# Fitting a nanobody to an exposed helix of FDZ69_08450

The site on the bacterial UPF0102 protein FDZ69_08450 poses a problem of mixed chemistry. It centers on a helix whose exposed nonpolar side chains are flanked by arginines, so a binder has to cover a greasy surface while living beside positive charge. Ours is a 120-residue nanobody. Every structure and binding effect described here is computed, and none is measured.

Target: MTEARLSLGRLGEDLAVRHLEQRGFTILARNHRTPVGELDIVARDRSHLLFIEVKTRRSTAFGVPAEAVGARKQRQIVRAAQWYLASRRFPDLQPRFDVIAVIAGRGEPAVTHIANAFGL

Starting nanobody: DVQLVESGGGLVQAGGSLGLSCAASGTSDGFNVMGWYRQAPGKQREMVATSFFDDIPTYADSAKGRFTISRDNAKNTVYLQMNSLKPEDTAVYYCNYLQITKNWRRHEYWGQGTQVTVSS

The predicted pose of the binder on its target:
Amino acid sequence: MTEARLSLGRLGEDLAVRHLEQRGFTILARNHRTPVGELDIVARDRSHLLFIEVKTRRSTAFGVPAEAVGARKQRQIVRAAQWYLASRRFPDLQPRFDVIAVIAGRGEPAVTHIANAFGL
Amino acid sequence: DVQLVESGGGLVQAGGSLGLSCAASGTSDGFNVMGWYRQAPGKQREMVATSFFDDIPTYADSAKGRFTISRDNAKNTVYLQMNSLKPEDTAVYYCNYLQITKNWRRHEYWGQGTQVTVSS
């Protein structure tokens, strides 16, 4: 992965974190590694434990759908979330799987938050 | 309720080998992690090895290269092959079953333990 792509991914994750914090979510982890995969952002509110996949691009021209997560990746994220919960206790939080799509072009970044983007 | 039955413990000379098994009954569908822990007299229980969806197992440093965890999902049985045993491996070995239910509840179960004694 080039340094430019790493910088873009970091920018997208930073924007996603800001978006979540502005909406009252608490960030529990970023780039959390498990034996079965990485979780981009783990966050919570009073009733949900959020596992958020961040997708970042510079343009919308030919990259549709930006918010889609393929079935293999969905299974990987669910497995990583199960691993996260195996090592931690959140007895009153319901897991939720969200996608935040970020388009970081010339102007203001566009942030789209798709709640319940996929489920079990 | 999940019930765990360990077997295979006993007395063995240093440098020898033992195989442990743990059969789980009363299990349900879904995510689970099975593993082996041990507790020597006067010490805290410590992880030895864990198996997660037949993914890459996790081992304590003291077990790496000498112990192998494996799993038979059809029998709900986990095994620990212990080679090159040392007197410091002497302990009660406990089977652990940790599940995350379809309702995302975390439940943890322990076996009764099996004694492993390694004589010099």

Numbering runs sequentially along each chain, without an antibody scheme. At the start, the binder's F31 and V33 in CDR1 and F52 in CDR2 gather around target W83. From CDR3, L98 meets target A86, I100 meets L85, and W104 lies across A81, Q82, L85, P95 and F97. Binder R106 hydrogen-bonds to the backbone of target A86, close to the like charge of R89.

Each candidate carries mutations made on the parent, meaning the best design so far.

## 1. F53→G

Against the target, the F53→G variant is predicted to perform better than the parent. Neither side chain at this CDR2 position makes steady contact, but the neighboring F52 now reaches target R79. Removing the ring may let the loop settle differently. G53 is carried forward.

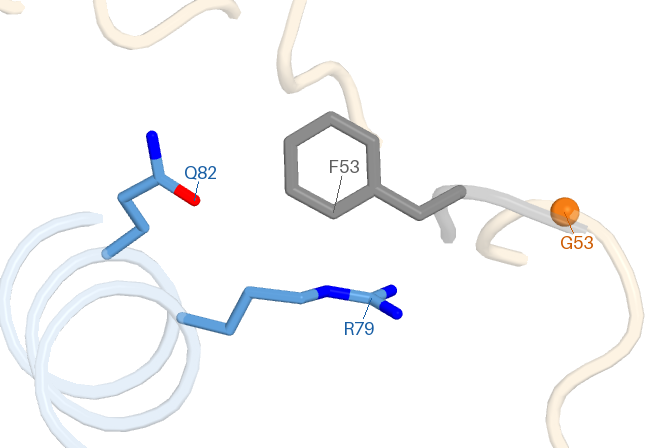
F53→G near target R79 and Q82, with the old side chain gray, the new one orange and target residues blue. In every panel, a dashed line is a polar contact in that particular model; the discussion ignores those that don't recur across predictions.

## 2. F52→L/L98→A

Computationally, the binder carrying F52→L/L98→A compares very unfavorably with the parent. F52 lies against target R79 and W83, and L98 covers A86, whereas the candidate has no reliable placement. Both mutations remove nonpolar surface, though we cannot apportion the loss between them.

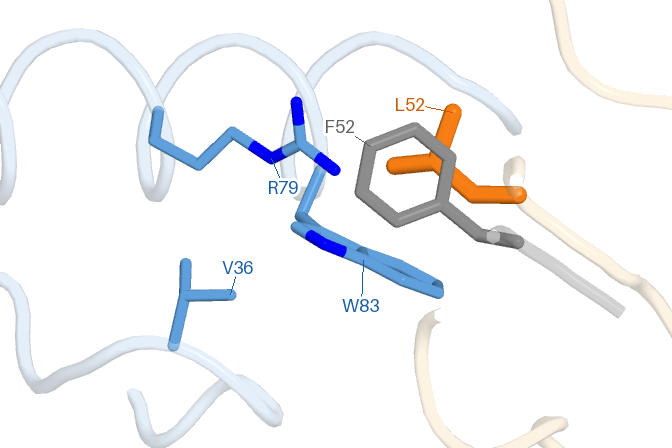
F52→L with target V36, R79 and W83.

## 3. I100→Q

When it comes to I100→Q, predicted binding gets much worse. The isoleucine rests on target L85, and with glutamine the complex is no longer well defined. This single mutation suggests that a polar amide is a poor partner for that exposed leucine.

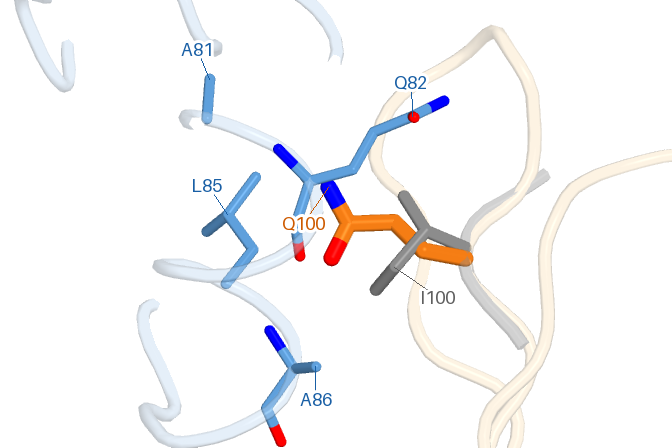
I100→Q, overlaid on the parent's pose, with target A81, Q82, L85 and A86.

## 4. D29→S/F52→I/T58→D/L98→A

The computed result for D29→S/F52→I/T58→D/L98→A is much weaker binding, with no dependable pose. D29 and T58 have no steady contacts to lose, which points toward the residues covering target W83 and A86. L98→A is shared with candidate 2, but both times position 52 changes with it.

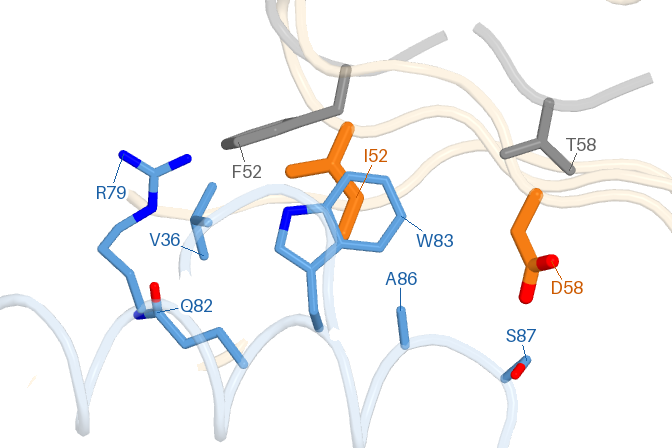
F52→I and T58→D with target V36, R79, Q82, W83, A86 and S87.

## 5. D55→W/R106→W

With D55→W/R106→W in place, the binder is predicted to fall far short of the parent. D55 touches target P35, while R106 hydrogen-bonds to the backbone of L85 and A86. Arginine suits the exposed carbonyls at a helix end, and tryptophan could hardly reproduce that reach. The orientation becomes uncertain, though either mutation may be responsible.

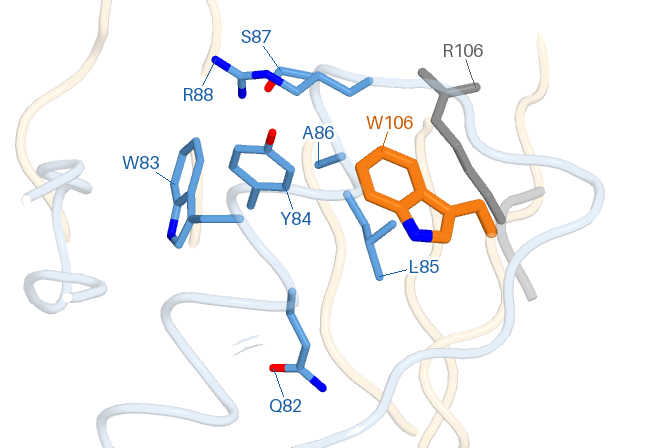
R106→W, overlaid on the parent's pose, with target Q82 through R88.

## 6. F31→W/L98→Y/I100→N/R106→K

F31→W/L98→Y/I100→N/R106→K likely disfavors complex formation, and strongly. No clear binding mode survives. Larger rings replace the side chains around target W83 and A86, an amide faces L85, and lysine offers the backbone fewer donors than arginine. The amide recalls candidate 3, but nothing here is isolated.

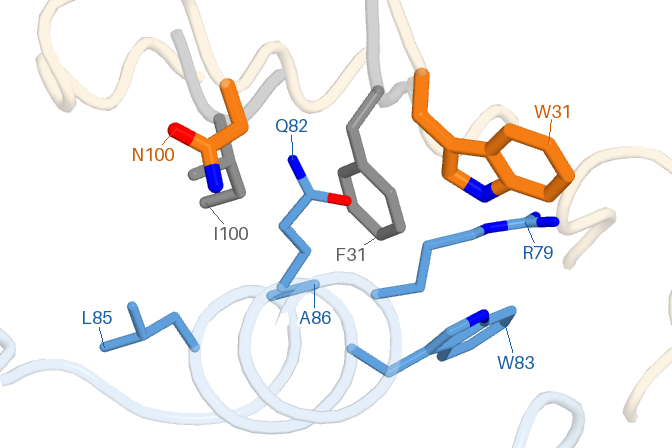
F31→W and I100→N, overlaid on the parent's pose, with target R79, Q82, W83, L85 and A86.

## 7. F52→L/I100→F/R106→D/E108→Y

The F52→L/I100→F/R106→D/E108→Y variant is predicted to perform far worse than the parent and cannot be placed with confidence. Aspartate at 106 might look attractive beside target R89, which E108 only grazes, but it cannot donate hydrogen bonds to backbone carbonyls. The altered shapes against target W83 and L85 could also contribute.

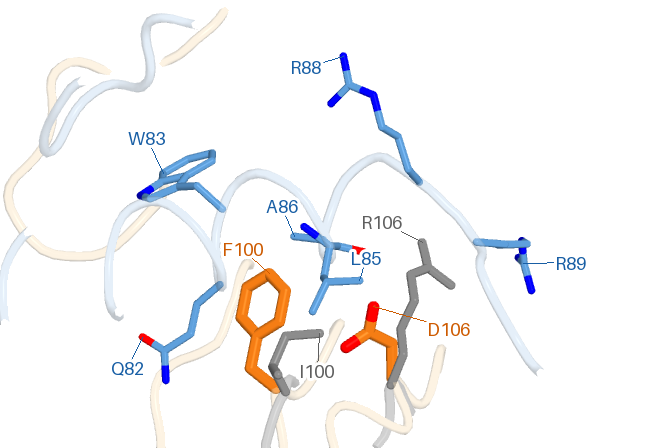
I100→F and R106→D, overlaid on the parent's pose, with target Q82, W83, L85, A86, R88 and R89.

## 8. F52→V/L98→V

In the calculation, the binder carrying F52→V/L98→V compares favorably with the parent. V52 keeps target W83 and trades R79 for V36, while V98 still covers A86. Binder D55 gains V36 and a salt bridge to R79, and I100 extends onto A86 as F31 lets go of it.

Size alone does not explain this, since leucine or isoleucine at 52 paired with alanine at 98 fares badly. The two valines perhaps allow a closer fit while keeping enough nonpolar cover. Both are carried forward.

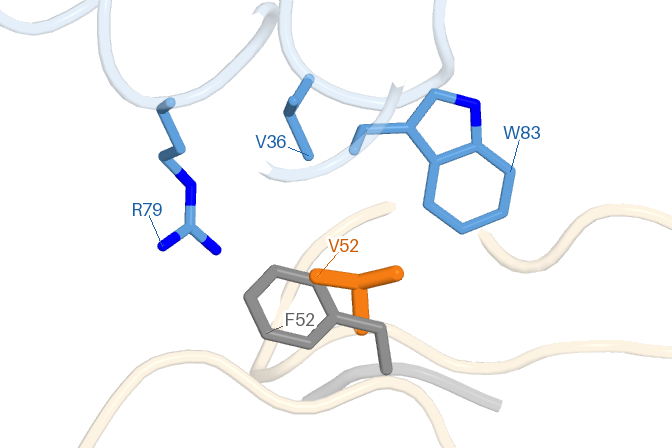
F52→V with target V36, R79 and W83.

## 9. V52→D/D55→L/I100→G/W104→M

As for V52→D/D55→L/I100→G/W104→M, modelled binding gets much worse, and the pose is unresolved. The parent's W104 spans target V78, A81, Q82, L85, P95 and F97, a broad patch that methionine is unlikely to cover. The candidate also strips the side chain from 100, removes the salt bridge to target R79 and puts a charge where V52 meets W83.

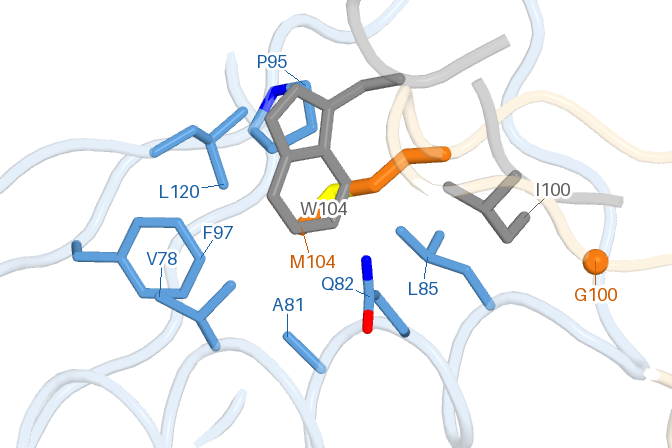
W104→M and I100→G with target V78, A81, Q82, L85, P95, F97 and L120.

## 10. F31→Y/G53→Q/T58→Q/E108→Y

For F31→Y/G53→Q/T58→Q/E108→Y, we compute much weaker binding, without a trustworthy placement. In this parent E108 forms a salt bridge with target R89, which tyrosine cannot replace. F31 acquires a hydroxyl near target Q82 and W83, and the glutamines may crowd positions that only brush R79 and P35.

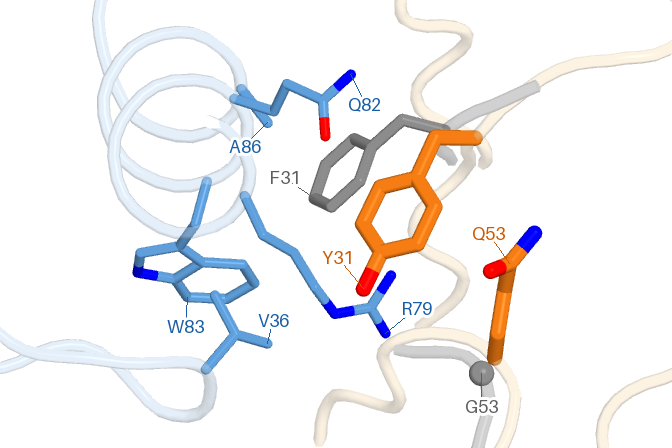
F31→Y and G53→Q, overlaid on the parent's pose, with target V36, R79, Q82, W83 and A86.

## 11. F31→Y/R106→L

With F31→Y/R106→L, the binder is expected to underperform the parent by a wide margin. R106 here hydrogen-bonds to the backbone of target L85, A86 and R88, and a leucine side chain can make none of those bonds. That could explain the poorly defined complex, although F31→Y also appears in candidate 10 and may share the blame.

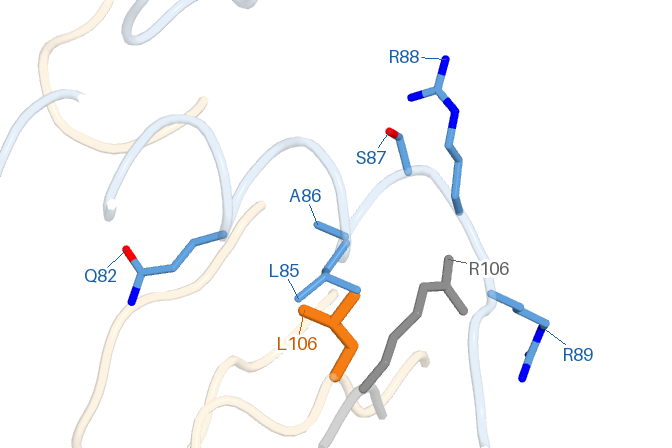
R106→L, overlaid on the parent's pose, with target Q82 and L85 through R89.

## 12. V52→K/R106→E

V52→K/R106→E likely disfavors complex formation severely, leaving no convincing pose. Lysine brings a charge to the nonpolar contact with target V36 and W83. Glutamate removes the like-charge pairing with target R89, but presents an acceptor to carbonyls that need a donor.

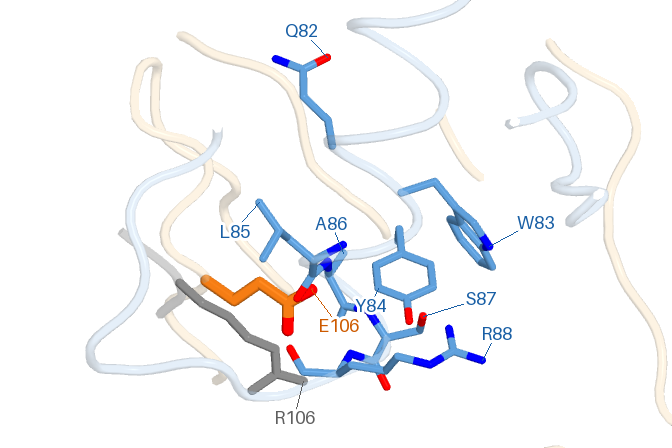
R106→E, overlaid on the parent's pose, with target Q82 through R88.

## 13. D29→P

Against the target, D29→P is predicted to perform on par with the parent. Neither residue makes lasting contact, and CDR1 apparently tolerates proline's backbone restraint here. The parent keeps D29.

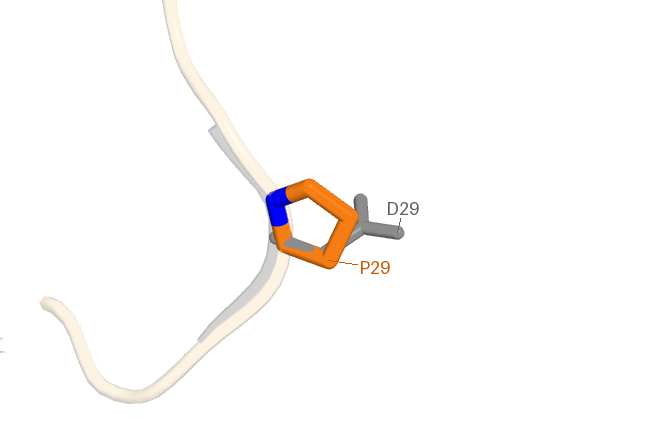
D29→P, with no target residue near enough to be drawn.

## 14. T101→S

Computationally, the binder carrying T101→S binds comparably to the parent. Although next to I100, this CDR3 position has no stable contact before or after, so the lost methyl group seems to matter little. T101 stays.

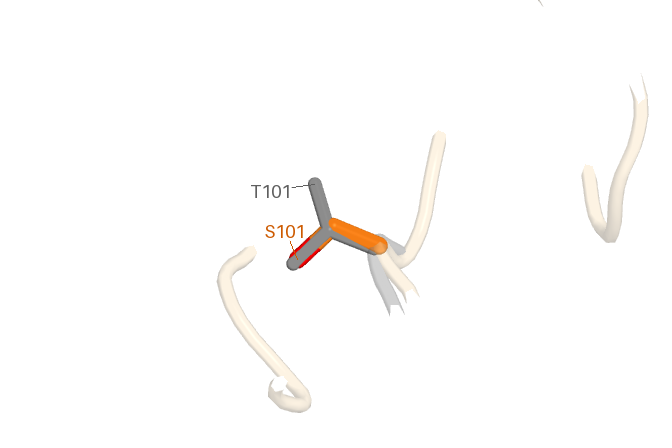
T101→S, with no target residue within drawing range.

## 15. D55→K/Q99→L/K102→P/R105→K

When it comes to D55→K/Q99→L/K102→P/R105→K, predicted binding gets better. K55 gives up the salt bridge to target R79 but lies against both P35 and V36, presumably through its aliphatic stem. The other three positions make no steady contact before or after, though proline might stiffen CDR3. We cannot credit any one mutation, and all four are carried forward.

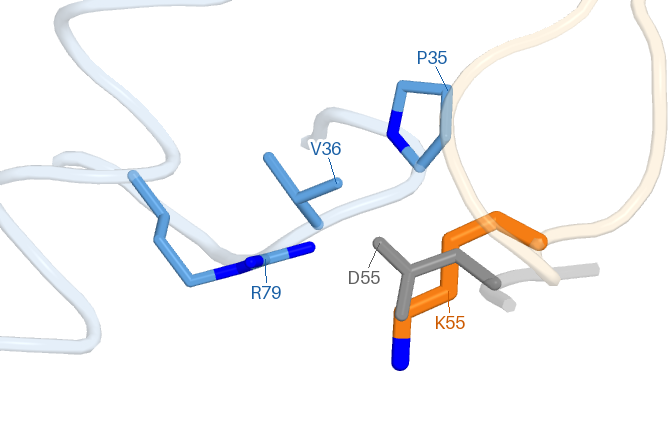
D55→K with target P35, V36 and R79.

## 16. V52→K/V98→R/I100→M/E108→R

The computation for V52→K/V98→R/I100→M/E108→R gives much weaker binding and no settled orientation. Two positive charges replace valines that cover target P35, V36, W83 and A86, and a third turns the salt bridge with R89 into a likely repulsion. Any effect of methionine against target L85 is hidden among these.

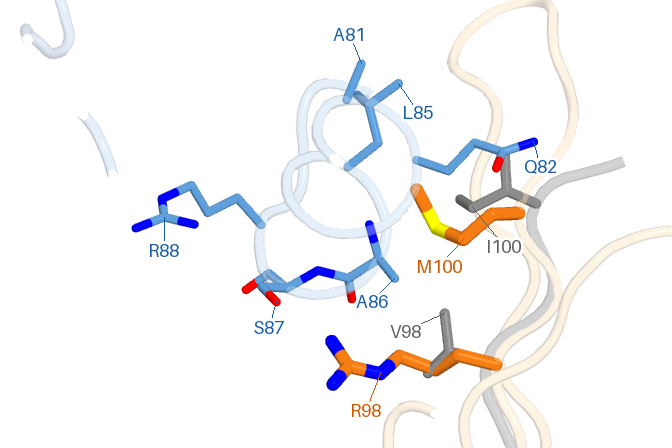
I100→M and V98→R, overlaid on the parent's pose, with target A81, Q82 and L85 through R88.

## 17. V98→D/I100→V

With V98→D/I100→V in place, the binder is predicted to trail the parent badly, and its position is indeterminate. Aspartate would be costly to bury against target A86, while valine shortens the side chain that spans Q82, L85 and A86. The charge seems the likelier problem, but the two are not separated.

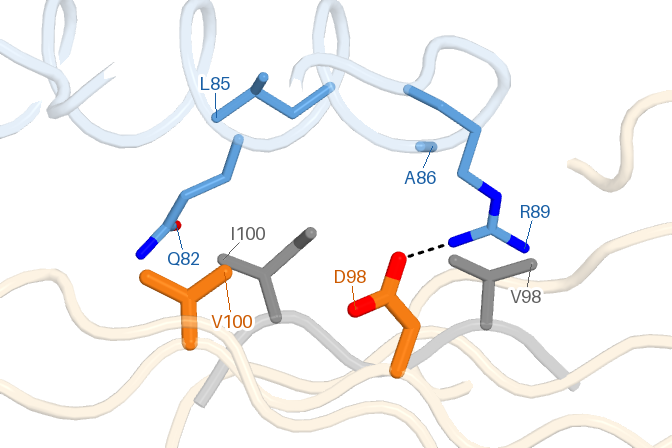
I100→V and V98→D with target Q82, L85, A86 and R89.

## 18. F31→D/V98→T/R106→Y/E108→Y

F31→D/V98→T/R106→Y/E108→Y likely weakens the complex greatly, and no pose is well supported. Polar groups now occupy the positions facing target W83 and A86. The tyrosines displace both the arginine that bonds to the target backbone and the glutamate that pairs with R89.

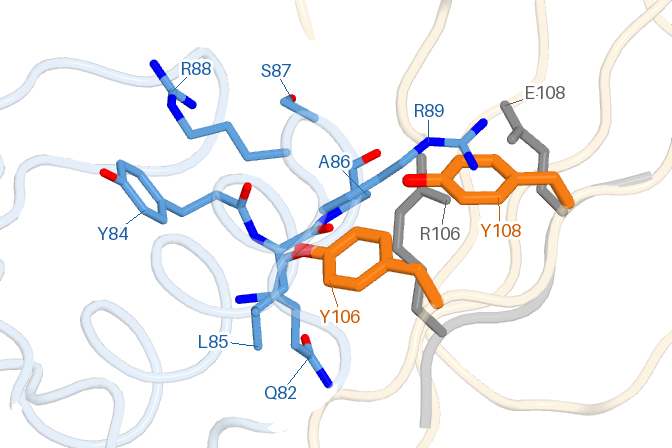
R106→Y and E108→Y, overlaid on the parent's pose, with target Q82 and Y84 through R89.

## 19. F31→W

Against the target, the F31→W variant is predicted to perform far worse than the parent. Locally it looks attractive: W31 keeps target Q82 and W83, adds A86 and hydrogen-bonds to Q82. Elsewhere, binder I56 gains target P35, but V52 and K55 lose V36, and I100 loses Q82. The larger ring may shift the binder off its fit, though these contacts hardly explain so large a drop.

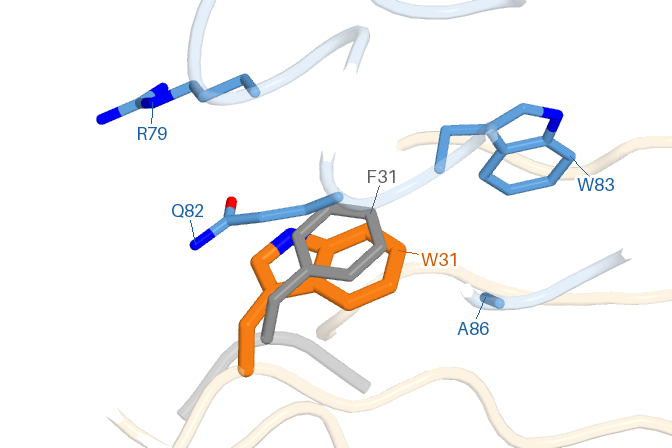
F31→W with target R79, Q82, W83 and A86.

## The resulting design

The best design is candidate 15, carrying F52→V/F53→G/D55→K/L98→V/Q99→L/K102→P/R105→K. It is predicted to bind far better than the starting nanobody, with moderate confidence in the modelled interface.

Final nanobody: DVQLVESGGGLVQAGGSLGLSCAASGTSDGFNVMGWYRQAPGKQREMVATSVGDKIPTYADSAKGRFTISRDNAKNTVYLQMNSLKPEDTAVYYCNYVLITPNWKRHEYWGQGTQVTVSS

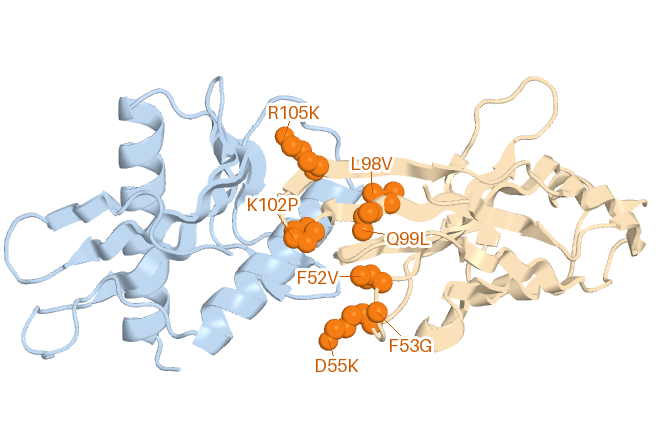
The final complex, with the target pale blue, the binder pale orange and side chains that differ from the start as orange spheres.

## What this target wants

The predictions favor well-fitted nonpolar cover along the helix. Binder F31 lies on target Q82 and W83, I100 spans Q82, L85 and A86, and W104 covers the broad patch reaching P95 and F97. Compact valines at 52 and 98, favored as a pair, meet target W83 and A86. In CDR2, glycine is preferred to phenylalanine at 53, and K55 joins V52 against target P35 and V36.

At the helix end, the models favor an arginine at binder 106 donating to the backbone, with E108 pairing with the nearby target R89. Every candidate replacing either residue fares much worse, though always with other mutations present.

The clearest things to avoid are glutamine at 100 and tryptophan at 31, each tested alone. The combined mutations also argue against charge at 52 or 98 and against shrinking W104. Binder positions 29 and 101 accept the substitutions tried singly. Individual polar bonds are an unreliable guide, since the best predicted design gives up a salt bridge and W31 gains a hydrogen bond to no avail.